# Tuning a minibinder against a GatB/YqeY domain-containing protein

The target, a GatB/YqeY domain-containing protein: MIESKIGADLKEAMKARDQVRVDTLRMLRSALNYRRIEAGRDLSDEEQMEVVHKQVKQRNDAITEYERAGRAESAAKESREREILQAFLPRQLSREEVEAVVRESLAGLPRPLDRGMAMRIVMPKVKGIADGKTVSEIVAAEIAK

The starting binder: SADELRRILESLKKKARYYREKIENYASNIREVLRRLAEASGGGSPASRKEARALREQIDEYNKKQKKLDRVLEDLIDKYEALRRELEE

Computed backbone of the complex, before any changes:
Amino acid sequence: MIESKIGADLKEAMKARDQVRVDTLRMLRSALNYRRIEAGRDLSDEEQMEVVHKQVKQRNDAITEYERAGRAESAAKESREREILQAFLPRQLSREEVEAVVRESLAGLPRPLDRGMAMRIVMPKVKGIADGKTVSEIVAAEIAK
Amino acid sequence: SADELRRILESLKKKARYYREKIENYASNIREVLRRLAEASGGGSPASRKEARALREQIDEYNKKQKKLDRVLEDLIDKYEALRRELEE
């Protein structure tokens, strides 16, 4: 599913001469193909989405580091790549939506809650639709209350 | 023969793994240099500015090397896939 869409999108990006998009899609295709080589079989749709999520996480980490180093143009390029990759994923939860899920998931549980226990409860409910770093930050803030 | 093709496929897979690890090492090095750049940029001295320039050049060099390795890995993956299809026939 994702692999066939990449082929069409890559063709359109080449016609439009959108080099950032071309480079991003080639990298995603390479990552999917590498994962298939390691698996020794075709990938499920879930496995393909896991590859996309990893690519998005790498861009999120890079943006953070480039911003801290004052490399605004590099951070902007990573952000554009992230947007291109995110188009292959289902709608992502906003920070406010993640906060609501975390609050609801931990409501009524006996305190104190440690971070590991809280994450084990929350992560299954947001896996694939929220950034793990964002979820971790929100869980930490919630259990500190 | 089929056995020979299987051996070539395994060799390509090992090479692809080697280059992927090398690419990940460059990514880690880039992150470390970015941290040092953030620290050097917080200093206002001529020495700090000189260090920041050197670190920015190092990041650019690492990015160029990583991009070259990405192309090598893509070629290895393409060769693997072509040979795997031949074996399945």
């Amino acid at each position: 599913m994702i692999e066939s869409k990449i082929g069409a999108d890559l063709k359109e990006a080449m016609k439009a001469r959108d080099q950032v998009r071309v480079d991003t899609l080639r990298m995603l295709r390479s990552a999917l193909n590498y994962r298939r080589i390691e698996a020794g079989r075709d990938l499920s749709d879930e496995e393909q989405m896991e590859v996309v999520h990893k690519q998005v996480k790498q861009r999120n980490d890079a943006i953070t580091e480039y911003e801290r180093a004052g490399r605004a143009e590099s951070a902007a390029k990573e952000s554009r790549e992230r947007e291109i990759l995110q188009a292959f994923l289902p709608r992502q939860l906003s920070r406010e939506e993640v906060e609501a899920v975390v609050r609801e998931s931990l409501a009524g549980l006996p305190r104190p809650l440690d971070r590991g226990m809280a994450m084990r409860i929350v992560m299954p409910k947001v896996k694939g639709i929220a950034d793990g770093k964002t979820v971790s930050e929100i869980v930490a803030a919630e259990i500190a209350k | 023969s089929a056995d020979e093709l299987r051996r070539i496929l395994e060799s390509l897979k090992k090479k692809a793994r080697y280059y992927r690890e090398k690419i990940e090492n460059y990514a880690s090095n880039i992150r470390e240099v970015l941290r040092r750049l953030a620290e050097a940029s917080g200093g206002g001295s001529p020495a700090s500015r000189k260090e920041a320039r050197a670190l920015r050049e190092q990041i650019d060099e690492y990015n160029k090397k990583q991009k070259k390795l990405d192309r090598v890995l893509e070629d290895l993956i393409d060769k693997y896939e072509a040979l795997r299809r031949e074996l399945e026939e």

All structures and binding outcomes here are computed predictions, not measurements.

## Variant 1

Would you expect R20H/I23A/Y80W/R84K to loosen this binder's hold on the target?

Result: Yes, the predicted hold loosens sharply.

The contacts don't explain it. H20 still meets target Y34 while shedding arginine's likely repulsion with target K54, and W80 still rests on target I37. Binder positions 23 and 84 make no lasting contact. The starting design remains our template, the best so far.

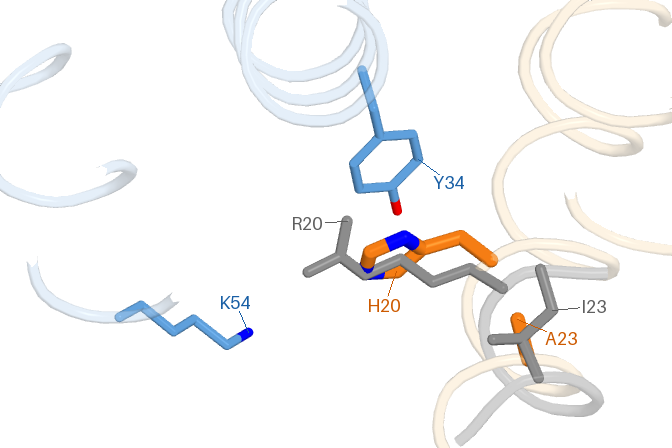
R20H and I23A near target Y34 and K54, with old side chains gray, new ones orange and target residues blue. Throughout, dashed lines are the polar contacts of just the one model drawn; some don't hold up in repeat predictions, and the text doesn't count them.

## Variant 2

Does R20H/I77Q/L83T/R84K make this a better or a worse binder?

Result: A better binder, by prediction.

On the second helix, I77 lay against target S30, N33, Y34 and I37. Glutamine gives up Y34 but hydrogen-bonds to S30, including its backbone, which plausibly suits this partly polar patch. H20 again avoids target K54, while binder A16 loses target Y34. No mutation is isolated, and all four enter the template.

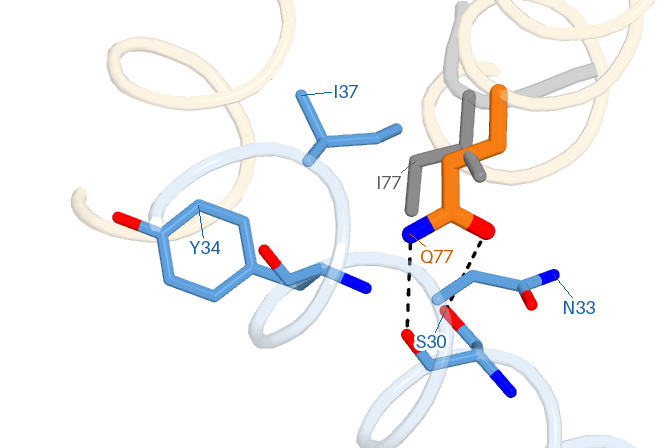
I77Q with target S30, N33, Y34 and I37.

## Variant 3

Which direction does affinity move with S48A/Y80W?

Result: Nowhere; predicted affinity stays about level.

Binder position 48 has no stable target contact, and either ring at 80 covers target I37. We keep the template. With R20H, R84K and Y80W all tolerated, I23A becomes the suspect in variant 1, perhaps through weaker packing within the binder.

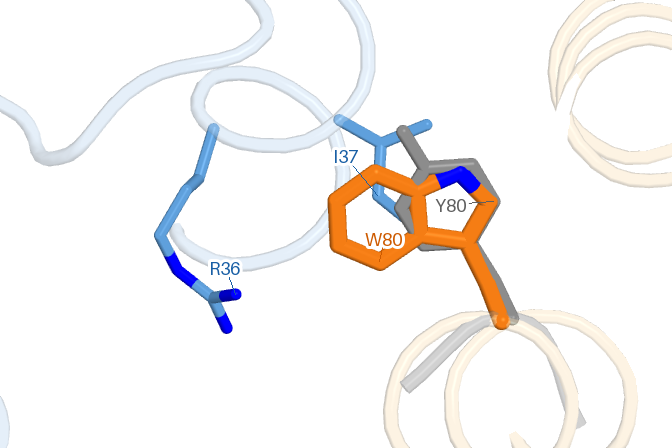
Y80W beside target R36 and I37.

## Variant 4

Estimate whether K13F/H20N/R71L/Y80F improves, impairs or maintains binding.

Result: It likely impairs binding, and badly.

F13 keeps lysine's contact with target I37 but not E38, and binder R17 loses its salt bridge to that glutamate. Leaving this acid unpartnered may outweigh removing binder R71 from beside the similarly charged target R26. N20 and F80 retain their partners. The template stands.

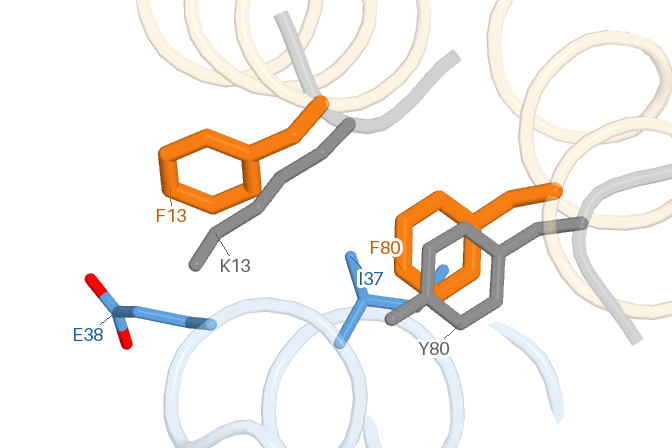
K13F and Y80F with target I37 and E38.

## Variant 5

Would you expect E81F/E89S to loosen the hold?

Result: No, the modelled hold tightens.

Binder E81 formed a salt bridge with target R36. Phenylalanine instead spreads across target N33, R36 and I37, probably burying more nonpolar surface than an exposed ion pair. Position 89, at the binder's tail, makes no lasting contact, so E81F is the likelier contributor. Both carry forward.

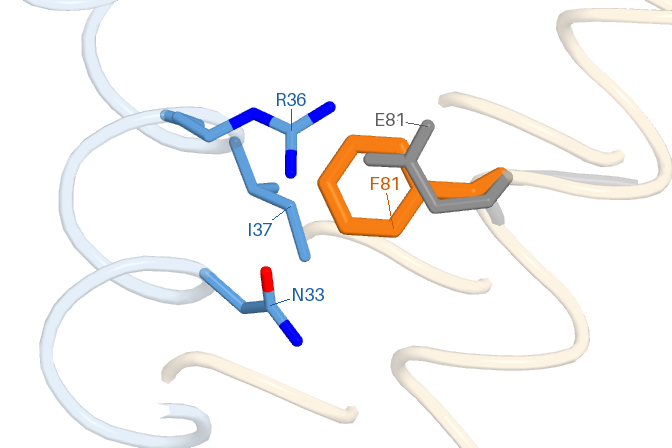
E81F against target N33, R36 and I37.

## Variant 6

Is the binder better or worse with E24L/D60P/E74R/Y80W?

Result: Much worse, as predicted, and it docks differently.

D60P removes the salt bridge to target R71 and puts a helix-breaking proline in the second helix. E74R trades a salt bridge with target R26 for likely repulsion near target R29. L24 loses a faint touch on target Q58, while W80 reaches target G40 as well as I37. We discard the variant.

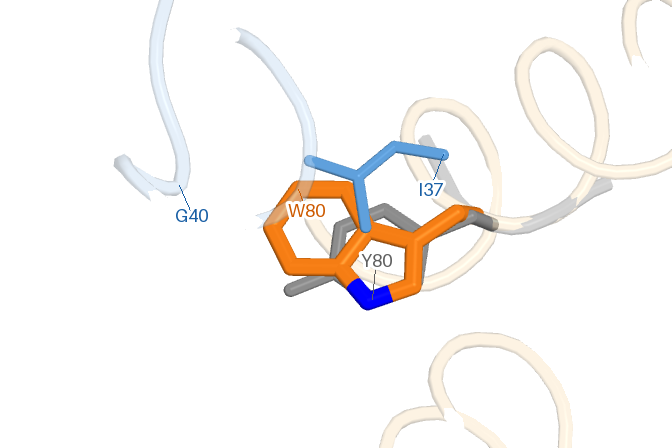
Y80W near target I37 and G40, with the old binder overlaid on the new pose.

## Variant 7

Which way does affinity move with N25D/R31L/S41N/Y80W?

Result: Upward, in the prediction.

On the first helix, R31 only grazed target D61 and E65. Leucine settles against both and A62, suggesting that shape matters more than charge here. N41 adds a hydrogen bond to target A69's backbone, W80 stays on target I37, and D25 makes no steady contact. Binder E24, R35 and N63 also engage target Q58, E65 and Y66, respectively. Credit is shared, and this becomes the template.

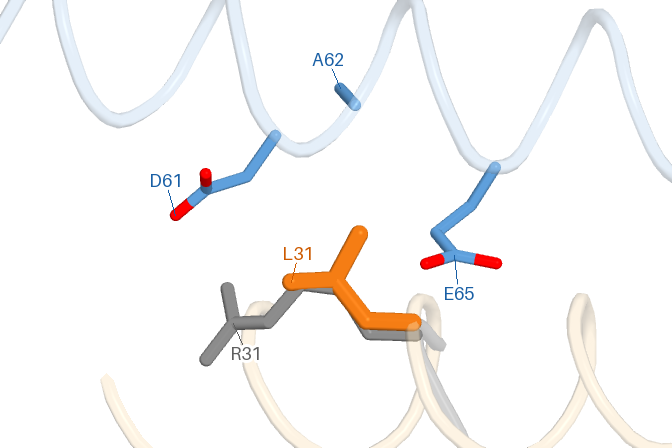
R31L with target D61, A62 and E65.

## Variant 8

Does H20G/L34Y/L37M/E74W improve, impair or maintain binding?

Result: It likely impairs binding.

G20 nearly lets go of target Y34, and M37 only brushes target A69, where leucine sat snugly. The binder's new tyrosine reaches target R71, but binder D60 loses its salt bridge there, possibly through crowding. W74 swaps its salt bridge with target R26 for packing and a hydrogen bond to target S30. Nothing carries forward.

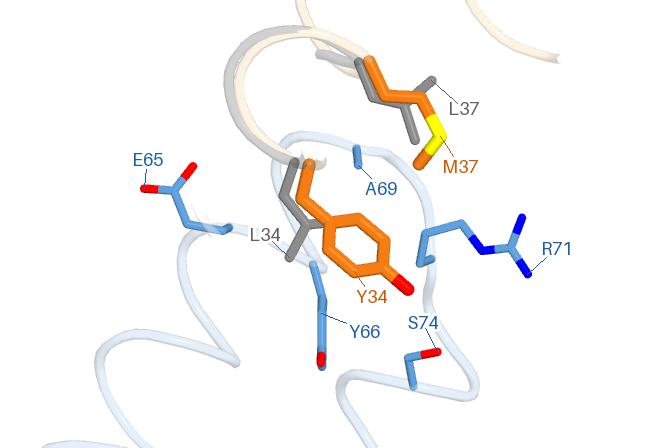
L34Y and L37M among target E65, Y66, A69, R71 and S74.

## Variant 9

Would you expect K13D/R35K/A38L/W80L to loosen the hold?

Result: Yes, the predicted hold weakens drastically.

No reliable binding pose emerges, so only the old contacts offer clues. D13 may put an acid beside target E38, and L38 may not fit where alanine nestled against target R68 and A69. The partners of target E65 and I37, binder R35 and W80, change too. We keep the template.

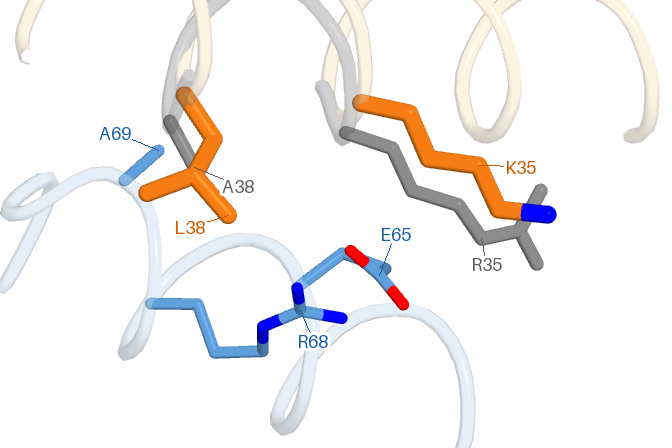
A38L and R35K with target E65, R68 and A69.

## Variant 10

Does Q58K/Q66K/D75A/L87I make a better or a worse binder?

Result: Neither; predicted binding stays comparable.

None of these second-helix positions steadily touches the target, before or after. Binder E74 gains a salt bridge to target R29 without evident benefit, and the template stays.

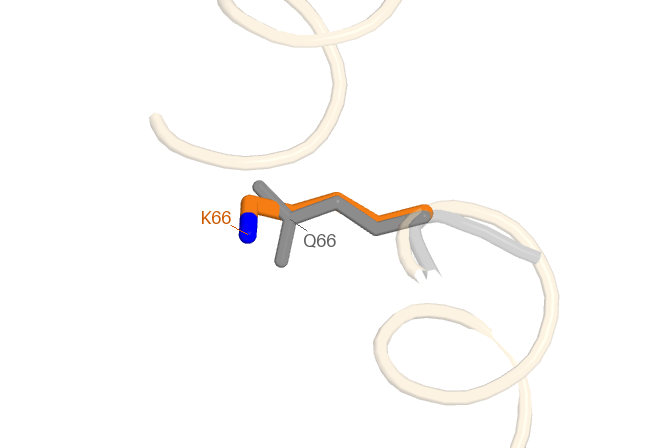
Q66K, with no target residue close enough to draw.

## Variant 11

Where does affinity go with K13R/L37W?

Result: Downward, as modelled.

R13 gains a salt bridge to target E38 but loses lysine's hydrogen bond to its backbone. W37 extends from target A69 to R71, while binder A38, N41 and D60 lose their links to target R68, A69 and R71, respectively. The bulky ring may push its neighbors away. The template is unchanged.

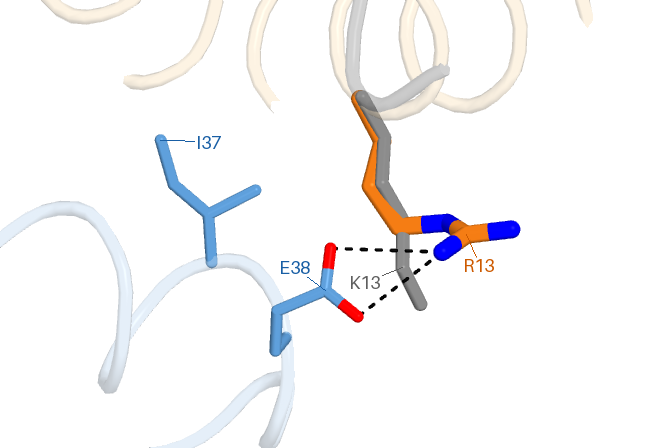
K13R beside target I37 and E38.

## Variant 12

Estimate whether L73D/F81L improves, impairs or maintains binding.

Result: It likely impairs binding.

L81 loses target I37 and only skims N33 and R36, supporting the idea that this patch wants a broad ring. D73 hydrogen-bonds to target S30, which leucine hardly reached, but sheltering a charge could be costly. Neither is kept.

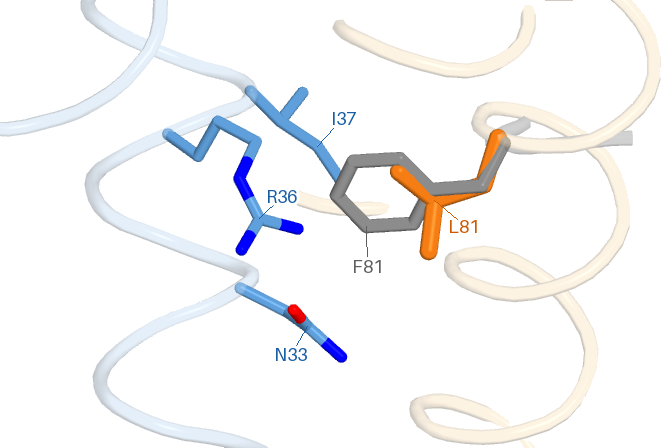
F81L with target N33, R36 and I37.

## Variant 13

Would you expect K13R/H20F/L34H/Q77H to loosen the hold?

Result: Yes, it is predicted to loosen greatly.

H77 exchanges glutamine's hydrogen bonds with target S30 for bonds to N33 and R36. R13 leaves target E38, and H34 leaves target E65 while bonding to Y66 and R71. F20 adds target A31, but binder L31 and L37 lose target D61 and A69. The new contacts apparently cannot replace the old fit, and the template stands.

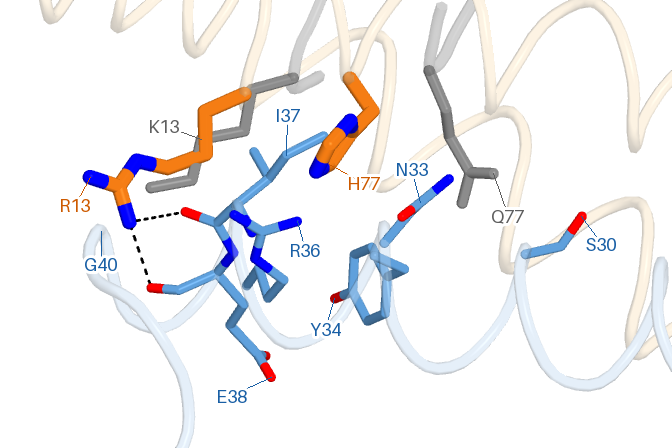
Q77H and K13R along target S30, N33, Y34, R36, I37, E38 and G40.

## Variant 14

Better or worse with R17Q/A38S/G42A/W80Y?

Result: Neither; computed binding is similar.

Q17 gives up the salt bridge to target E38, while S38, still small, hydrogen-bonds to the backbone of target R68 and A69. These changes may offset each other. Y80 retains target I37, and A42 has no steady partner. We stay with the template.

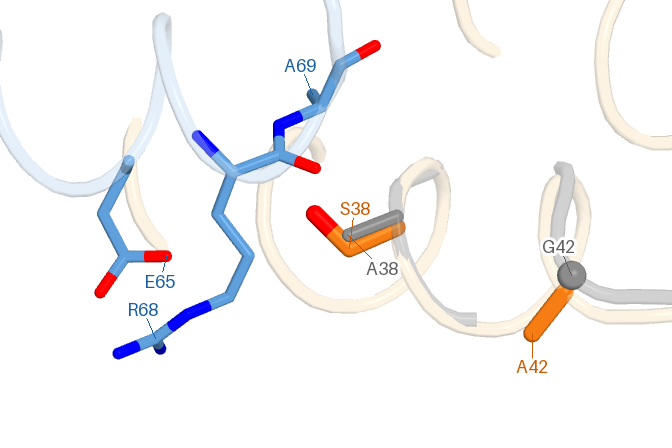
A38S and G42A near target E65, R68 and A69.

## Variant 15

Which direction does affinity move with L34F/L73N?

Result: Downward, by prediction.

F34 keeps target Y66 but trades E65 for R71. As with tyrosine here, binder D60 loses its salt bridge to target R71, again suggesting crowding. N73 hydrogen-bonds to target S30, as aspartate did, with no net gain. Both are dropped.

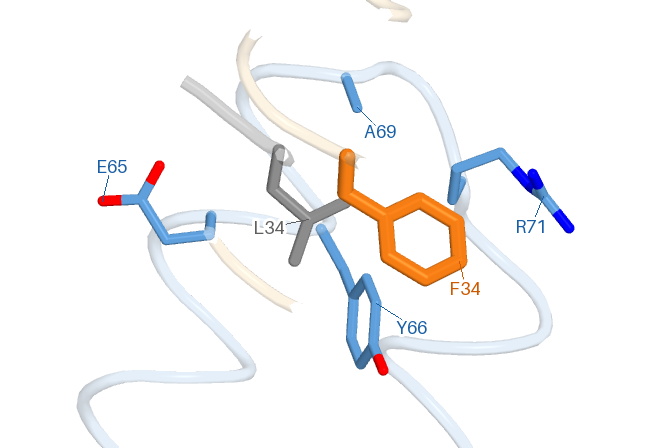
L34F among target E65, Y66, A69 and R71.

## Variant 16

Does E24Q/E74Y improve, impair or maintain binding?

Result: It likely maintains binding.

Q24 loses the salt bridge to target K54 but keeps the hydrogen bond to Q58. Y74 replaces its salt bridge to target R26 with packing against R26 and S30. Both ion pairs seem replaceable, and the template stays.

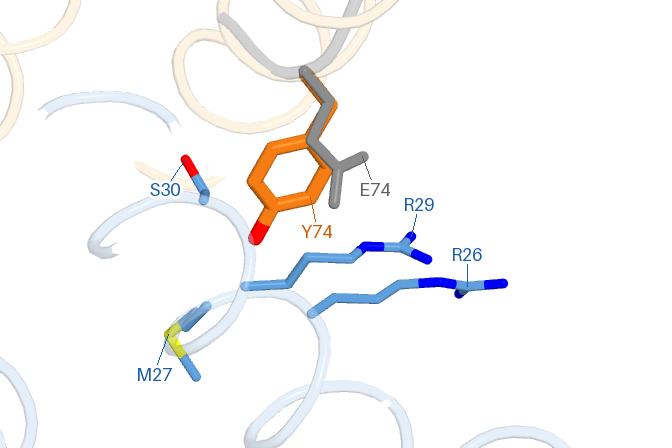
E74Y with target R26, M27, R29 and S30.

## What this target wants

Variant 7 is the best overall, with a confidently modelled interface and far better predicted binding than the start.

Its sequence: SADELRRILESLKKKARYYHEKIEDYASNILEVLRRLAEANGGGSPASRKEARALREQIDEYNKKQKKLDRVLEDLQDKWFATKRELES

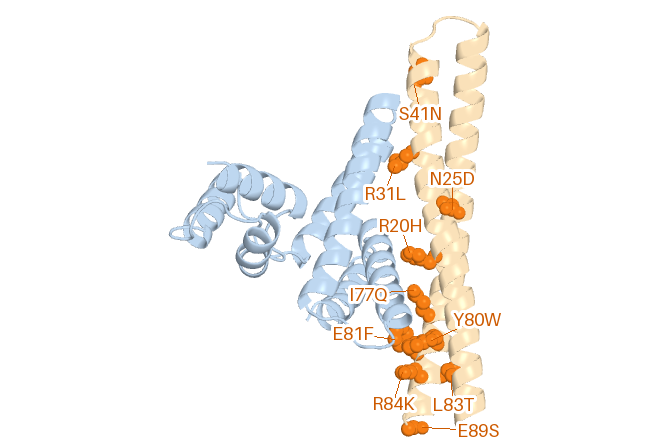
The final complex, target pale blue and binder pale orange, with side chains that differ from the start as orange spheres.

On the binder's first helix, the predictions favor leucines at 31, 34 and 37 along the target's D61 to A69 stretch, a small residue at 38, and N41 bonding to the backbone of target A69. They also favor K13 beside target E38 and H20 on target Y34.

On the second helix, they favor Q77 bonding to target S30, an aromatic at 80 over target I37, F81 across target N33, R36 and I37, and D60 paired with target R71.

Variants with rings at binder positions 34 or 37, an acid at 13, alanine at 23, proline at 60, arginine at 74 or polar residues at 73 all fare worse in prediction. These mutations always came with others, so treat them as changes to avoid rather than proven causes.